The target is a TrpR-like protein of the YerC/YecD family from Eubacteriales, possibly a single domain of it. The binder is an antibody Fv, numbered sequentially along each chain rather than by an antibody scheme.

Target sequence: MTKQPDERKALLFSAVLSLKTPEECENFFCDLCTKTELREMTKRLWAAKLILEGKKYSEIVEETGLSTATITRVNGSLRDGSEGYMTVLSRILKNTEEGK

Starting Fv: VH: DVQLQESGPSLVKPSQTLSLTCSVTGDSVSDGEWSWIRKFPGNRLEYMGYVGADDATHYNPSLKSRISITRDTSKNQYYLDLNSVTTEDTATYYCANDMLHYWGQGTLVTVSA VL: DIVLTQSPATLSVTPGNSVSLSCRASQSVSGNLHWYQQKSHESPRLLIKAVSLRMSGIPSRFSGSGSGTDFTLSINSVETEDFGMYFCQQDYKGKVTFGGGTKLEIK

Predicted starting complex, target first:
Amino acid sequence: MTKQPDERKALLFSAVLSLKTPEECENFFCDLCTKTELREMTKRLWAAKLILEGKKYSEIVEETGLSTATITRVNGSLRDGSEGYMTVLSRILKNTEEGK
Amino acid sequence: DVQLQESGPSLVKPSQTLSLTCSVTGDSVSDGEWSWIRKFPGNRLEYMGYVGADDATHYNPSLKSRISITRDTSKNQYYLDLNSVTTEDTATYYCANDMLHYWGQGTLVTVSA
Amino acid sequence: DIVLTQSPATLSVTPGNSVSLSCRASQSVSGNLHWYQQKSHESPRLLIKAVSLRMSGIPSRFSGSGSGTDFTLSINSVETEDFGMYFCQQDYKGKVTFGGGTKLEIK
């Protein structure tokens, strides 16, 4: 394992963890990503949310425009991935419920 | 929304193959992973496995030498074959989508001589 | 295999009272813990996904909580249609197992 890839990841993760507002998030990701890259990332996260809500595949395709292969990959990550989707979405969706 | 319906025999003799069909409407079996689950007398649920994209399968290790799950995308159906059954395979069999949100009504299969 | 232990096996309650059903996992399942209701002669009905996310159409009297290995399904003000079996299910690392169930019955 080389130091340079780990250092680049550490910088990115520190940058993400430093963001305080939706405006800061938008500005940073718009600078970091192409419009297409950001759009695809938002669609994949939205698909993960819809999977947790129990939506069927045709519904997820309609809402996101993602391929069924991509949706299957997102679903696989929810069950057998790095736990990133599950960790983040359980926090965000729980906070929304409590804020009512 | 998604409807699943199991069909097949209700009685199977020991040592035979249990074969069930799940008919799906409202979504396509060519997409996602399609599961079989069974409930034994006494209310114990067991996940049996799935078939998914490119006919890839995943089976419960306790069944892997006896189980086969296949699909026919032209009929929008998928199938369970369980070989060499014994009376311990008596259960209600369910098909379900990969989120385990939509389930069939279940079919009781009794294994007896 | 991850074993899910549900307790109590049977819970008797007078309608209008509140109850809590326990599910304990033999190891951490992250947020991959889900709850089902099954009434007699029906298929399981998904109530709560990912610990606390109530499915569409599920009454707000149902809620889930917990983390790690200890999870709870709470039913505030039990109604007569709530009696039946309740199962927890986990799918951590793609391996699916179910708890043994709790029977909720009228006292």
């Amino acid at each position: 394992m080389t130091k340079q890839p780990d250092e680049r990841k550490a910088l990115l993760f520190s940058a993400v963890l430093s963001l305080k507002t939706p405006e800061e998030c938008e500005n940073f990701f718009c600078d970091l990503c192409t419009k297409t890259e950001l759009r695809e990332m938002t669609k994949r996260l939205w698909a993960a949310k819809l999977i947790l809500e129990g939506k069927k595949y045709s519904e997820i395709v309609e809402e996101t425009g993602l391929s069924t292969a991509t949706i299957t990959r997102v679903n696989g990550s929810l069950r057998d991935g790095s736990e990133g989707y599950m960790t983040v979405l359980s926090r965000i969706l729980k906070n929304t419920e409590e804020g009512k | 929304d998604v409807q699943l319906q199991e069909s097949g025999p209700s009685l199977v003799k020991p040592s035979q193959t249990l074969s069930l069909t799940c008919s799906v409407t409202g979504d396509s079996v060519s997409d996602g992973e399609w599961s079989w689950i069974r409930k034994f007398p006494g209310n114990r649920l067991e996940y049996m496995g799935y078939v998914g994209a490119d006919d890839a399968t995943h089976y419960n290790p306790s069944l892997k030498s006896r189980i086969s799950i296949t699909r026919d995308t032209s009929k929008n159906q998928y199938y369970l074959d369980l070989n060499s059954v014994t009376t311990e395979d008596t259960a209600t069999y369910y098909c379900a989508n990969d989120m385990l949100h939509y389930w069939g009504q279940g079919t009781l299969v009794t294994v007896s001589a | 295999d991850i074993v899910l232990t549900q307790s109590p096996a049977t819970l008797s309650v007078t309608p209008g009272n509140s109850v809590s059903l326990s599910c304990r996992a033999s190891q951490s399942v992250s947020g991959n813990l889900h709850w089902y209701q099954q009434k007699s002669h029906e298929s399981p009905r998904l109530l709560i996904k990912a610990v606390s996310l109530r499915m569409s159409g599920i009454p707000s009297r149902f809620s889930g909580s917990g983390s790690g290995t200890d999870f709870t399904l709470s039913i505030n003000s039990v109604e007569t249609e709530d009696f039946g079996m309740y199962f927890c299910q986990q799918d951590y690392k793609g391996k699916v197992t179910f708890g043994g169930g709790t029977k909720l019955e009228i006292k």

The site is largely helical. It runs from I51 to Y57, takes in N75, L78 and R79, and continues through a loop carrying D80 and E83 to M86, T87, S90 and L93. Binder residues are marked heavy or light, and unmarked ones belong to the target. All structures and binding outcomes here are predictions, with no measurements behind them.

## Variant 1: light 31 and 53

The first variant is light G31P+L53D. Light G31 in CDR-L1 grazes M86, and light L53 in CDR-L2 rests against L52 and L93. The prediction is a far worse binder, so the starting design remains the current lead. No reliable pose emerges. A charge between two leucines could be costly, as could a proline constraining the loop, but the two effects cannot be separated.

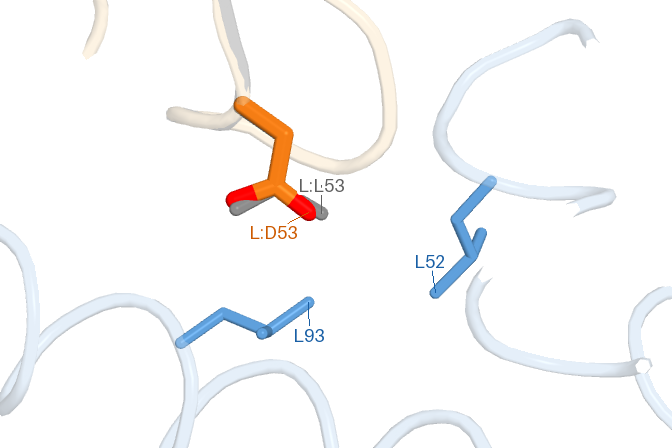
Light L53D near target L52 and L93, overlaid on the starting pose, with the old side chain gray, the new one orange and target residues blue. Only one of the repeated predictions is pictured each time, with dashes for its possible hydrogen bonds; the description keeps to bonds found in a majority of the models.

## Variant 2: heavy 98

Heavy D98F changes a CDR-H3 aspartate that lies against Y57 and hydrogen-bonds to it and to N75. Taken alone, it is predicted to bind more tightly, and it becomes the current lead. The phenylalanine packs against I51, Y57 and N75, while heavy M99 loses contact with Y57. This partly nonpolar patch probably gains more from a ring than from the aspartate's hydrogen bonds.

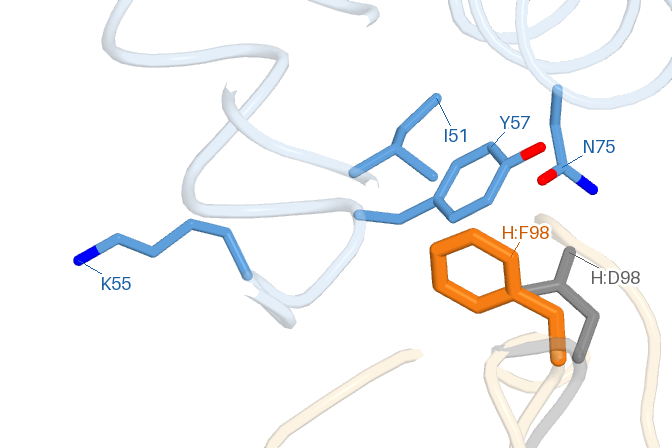
Heavy D98F with target I51, K55, Y57 and N75.

## Variant 3: heavy 31 and 56

In heavy D31H+A56E, the CDR-H1 aspartate being replaced touches Y57 and hydrogen-bonds to T68, while the CDR-H2 alanine has no steady contact. The modelled interaction loses strength against the current lead. The histidine still touches Y57 and T68 but lacks the hydrogen bond, and the glutamate finds no partner. Heavy D27 also lets go of Y57 and S58. These losses may explain the result, though either change could be responsible.

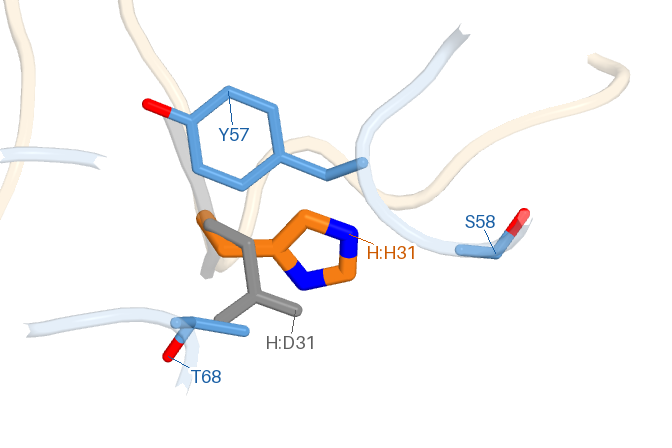
Heavy D31H with target Y57, S58 and T68.

## Variant 4: light 31

Light G31A adds a methyl group where glycine only brushes M86. It is predicted to be a worse binder and is dropped. The alanine just reaches M86 and S90. Elsewhere, heavy E33 gains a hydrogen bond to N75 and heavy F98 reaches R79, while heavy D27 loses Y57 and S58. The local contacts do not explain the decline.

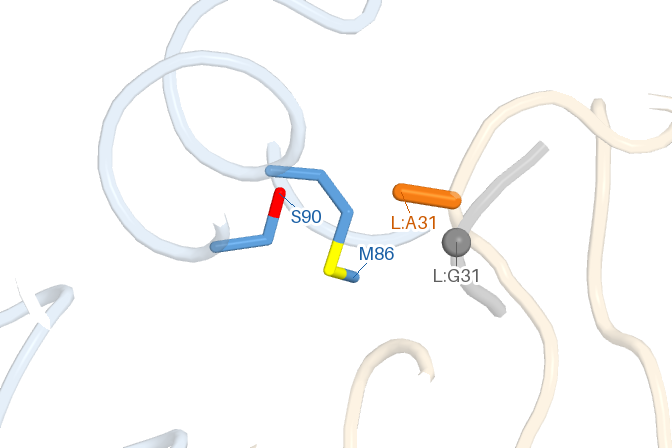
Light G31A with target M86 and S90.

## Variant 5: heavy 98

Heavy F98H replaces the ring lying against I51, Y57 and N75. On its own, it is expected to bind less tightly than the current lead. The pose shifts, and the histidine leaves that patch to pack against R79 and hydrogen-bond to it. Heavy H101 gains bonds to the backbone of I51 and L52, but heavy D27 loses Y57. As with aspartate, a polar side chain seems to serve less well here than phenylalanine.

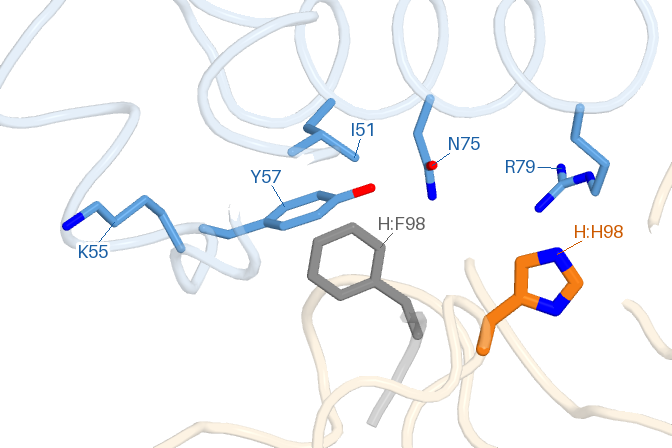
Heavy F98H with target I51, K55, Y57, N75 and R79.

## Variant 6: heavy 98 and 102

Heavy F98L+Y102F alters the same ring along with a CDR-H3 tyrosine that skims G54. The predicted interaction is far weaker than the current lead's, and no dependable pose is found. Leucine may be a poor substitute for a flat aromatic face, or the tyrosine hydroxyl may matter more than its faint contact suggests.

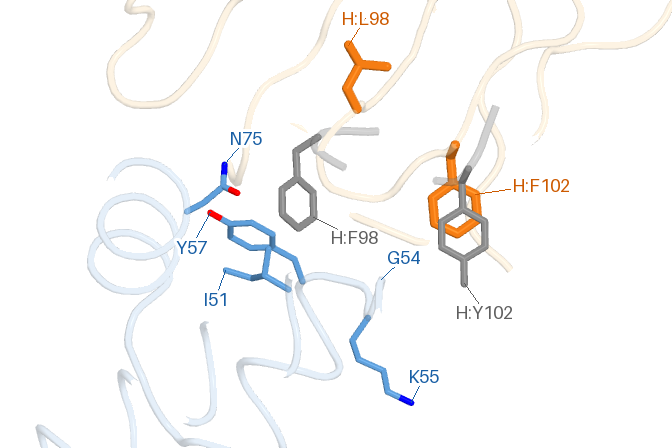
Heavy F98L+Y102F with target I51, G54, K55, Y57 and N75.

## Variant 7: heavy 33 and light 32

This variant is heavy E33Q + light N32L. The CDR-H1 glutamate forms a salt bridge with R79, and the CDR-L1 asparagine hydrogen-bonds to the L78 backbone. The pair is predicted to make a worse binder and is not kept. In a shifted pose, the glutamine bonds to N75 and the leucine lies against M86. Both original interactions disappear, which plausibly outweighs new bonds from heavy Y47 to R79 and heavy Y50 to D80.

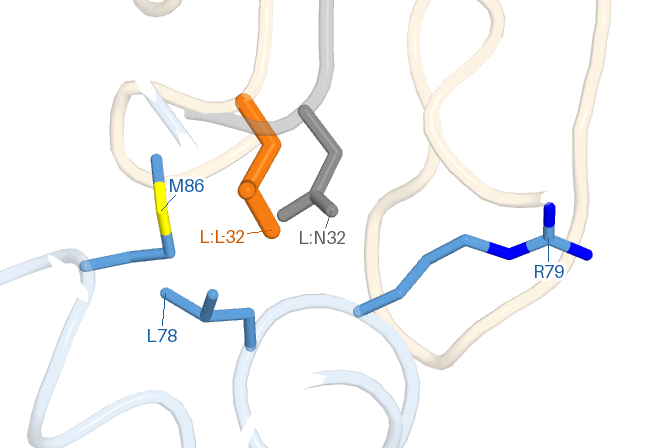
Light N32L with target L78, R79 and M86.

## Variant 8: light 94

Light G94K changes a CDR-L3 glycine whose backbone hydrogen-bonds to that of R79. Taken alone, it is expected to bind about as tightly as the current lead, which stays in place. The lysine lies against D80 without forming a salt bridge, and the backbone bond is gone. The trade appears roughly even.

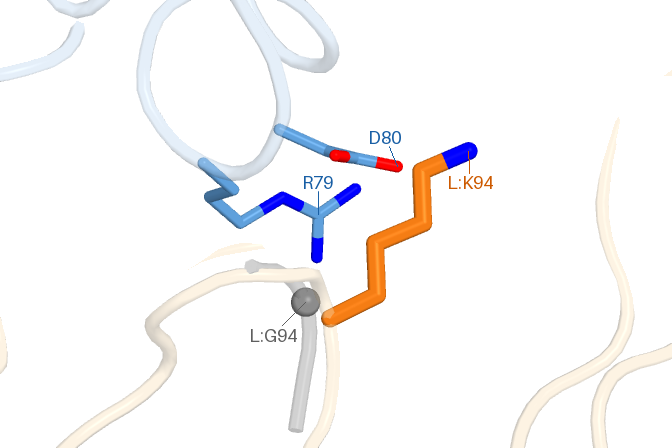
Light G94K with target R79 and D80.

## Variant 9: heavy 33 and light 32

Heavy E33D + light N32R changes the salt-bridge partner of R79 and the residue bonded to the L78 backbone. The computed interaction gains strength, making this the current lead. The shorter acid keeps the salt bridge, packs against R79 and bonds to N75. The arginine bonds to the backbone of L78 and R79, pairs with E83 and touches M86. Heavy Y50 and heavy F98 also close in on R79, while heavy D27 loses Y57. Matching charges around R79 and E83 probably helps, though neither change can be credited alone.

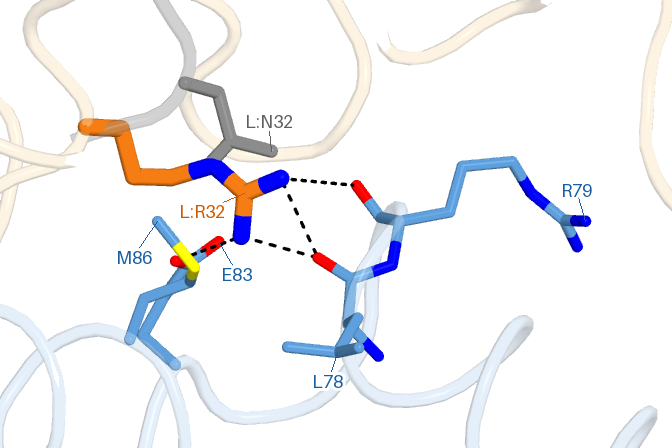
Light N32R with target L78, R79, E83 and M86.

## Variant 10: light 50 and 91

Light A50W+D91E enlarges a CDR-L2 alanine that sits against S90 and a CDR-L3 aspartate that only just reaches R79. The result is predicted to be a far worse binder, with no trustworthy pose, and is dropped. Tryptophan may not fit so close to the helix, and the longer acid could also disturb the arrangement around R79.

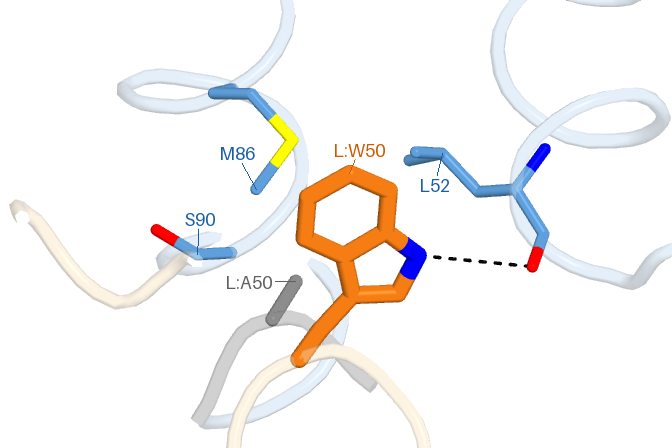
Light A50W with target L52, M86 and S90.

## Variant 11: heavy 58, light 32 and 91

The changes are heavy H58S + light R32S+D91T. The CDR-H2 histidine has no steady contact, the arginine engages L78, R79, E83 and M86, and the aspartate grazes R79. Together they are predicted to bind more tightly, and the variant becomes the current lead.

Light S32 keeps only a hydrogen bond to E83, light T91 brushes R79 and E83, and heavy S58 stays clear of the target. Light S30 now bonds to T87, light V51 meets S90, and heavy V2 regains K56. Smaller side chains may let the light chain settle against the helix, and removing an acid near E83 may ease repulsion. No change is isolated, but the arginine's many contacts are evidently dispensable in this combination.

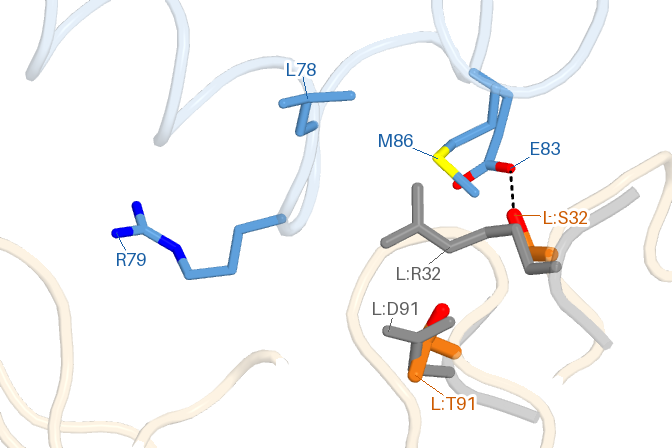
Light R32S+D91T with target L78, R79, E83 and M86.

## Variant 12: heavy 30, light 31 and 33

In heavy S30A + light G31A+L33V, only the glycine starts in contact, faintly, with M86 and S90. The modelled interaction keeps about the strength of the current lead, which stands. Light A31, light H34 and light A50 gather on M86, while light A50 and light V51 come off S90. The other two changed residues remain out of contact. Packing seems to move along the helix without net gain.

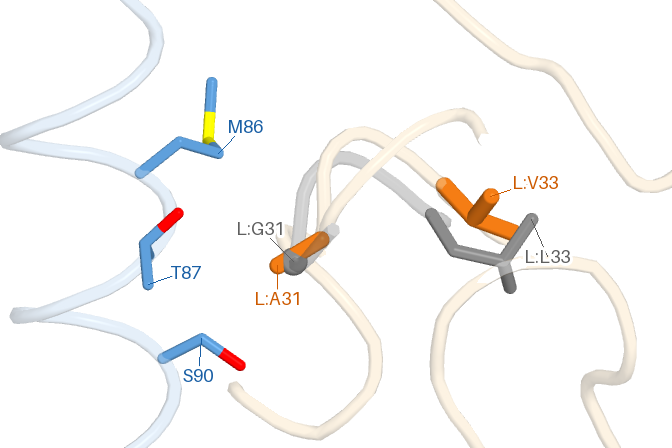
Light G31A+L33V with target M86, T87 and S90.

## Variant 13: heavy 31 and light 31

Heavy D31H + light G31A replaces an aspartate that now touches only Y57 and the glycine beside M86 and S90. The pair is predicted to be neutral and is not kept. The histidine touches Y57 and T68, but heavy G32 loses its backbone bond to Y57. The light chain again exchanges packing at S90 for packing at M86, so gains and losses plausibly cancel.

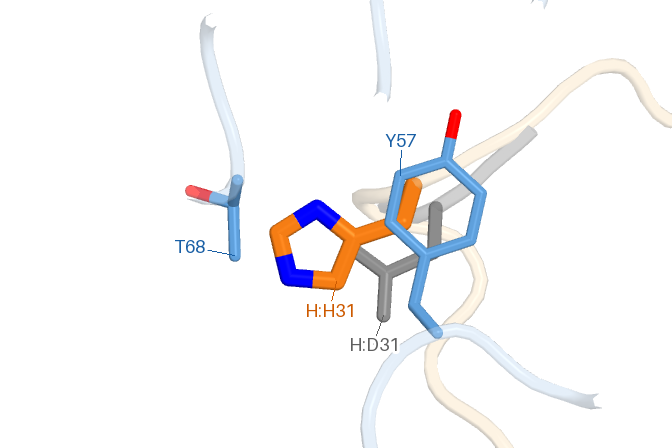
Heavy D31H with target Y57 and T68.

## Variant 14: heavy 30 and light 31

Heavy S30A + light G31A pairs a serine away from the target with the glycine that skims M86 and S90. It is expected to bind about as tightly as the current lead, which is retained. Packing moves to M86 again, and light A50 gains a backbone bond to S90. Unfavorable in variant 4, light A31 seems tolerated in this setting.

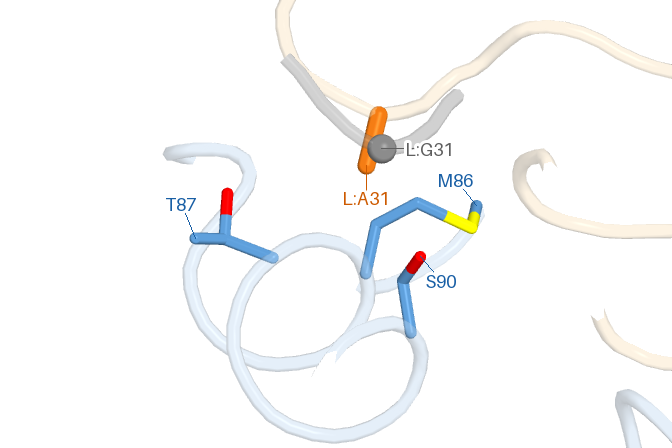
Light G31A with target M86, T87 and S90.

## Variant 15: heavy 31

Heavy D31H alone replaces the aspartate resting on Y57. The predicted interaction holds at about the same strength, so the change is not adopted. The histidine adds contact with T68, while heavy G32 loses its bond to Y57. Unlike in variant 3, the aspartate has no T68 hydrogen bond to lose, which may explain the difference, although heavy A56E is also absent.

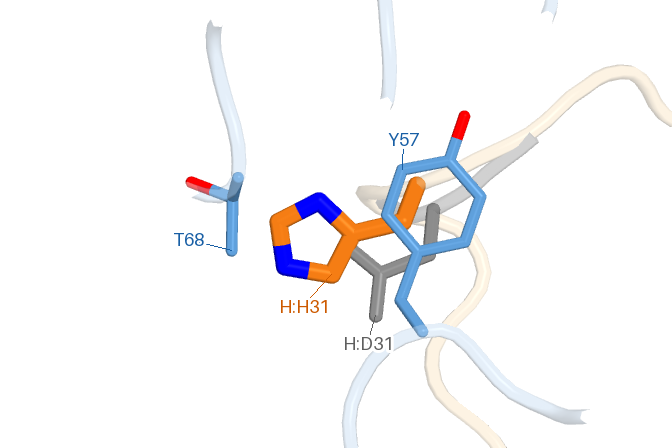
Heavy D31H with target Y57 and T68.

## The resulting design

The best design is variant 11, which differs from the start by heavy E33D+H58S+D98F and light N32S+D91T. It is predicted to bind far better than the starting Fv, with a confidently modelled interface.

Final Fv: VH: DVQLQESGPSLVKPSQTLSLTCSVTGDSVSDGDWSWIRKFPGNRLEYMGYVGADDATSYNPSLKSRISITRDTSKNQYYLDLNSVTTEDTATYYCANFMLHYWGQGTLVTVSA VL: DIVLTQSPATLSVTPGNSVSLSCRASQSVSGSLHWYQQKSHESPRLLIKAVSLRMSGIPSRFSGSGSGTDFTLSINSVETEDFGMYFCQQTYKGKVTFGGGTKLEIK

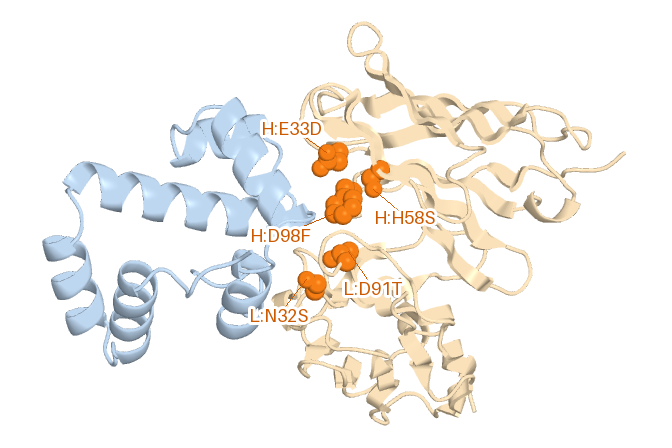
The final complex, with the target pale blue, the binder pale orange and side chains that differ from the start as orange spheres.

The predictions favor surrounding R79 with an acid at heavy 33, which also bonds to N75, and with aromatic rings at heavy 50 and 98. Phenylalanine is the best residue tried at heavy 98, where it first covers I51 and Y57 and ends up against R79. Nonpolar heavy M99 covers I51 and L78, and light L53 covers L52 and L93. Heavy H101 and heavy Y102 bond to the backbone at G54, while CDR-H1 holds K56 and Y57.

From E83 to S90, the predictions favor small side chains: serines at light 30 and 32 for T87 and E83, threonine at light 91 and alanine at light 50. Extra packing on M86 brings no evident gain when it costs contact with S90.

Polar residues at heavy 98 are best avoided. Caution also applies to neutralizing heavy 33, charge at light 53, proline at light 31, bulk at light 50 or 91, and heavy F98L+Y102F, though all of these fare poorly only as paired changes.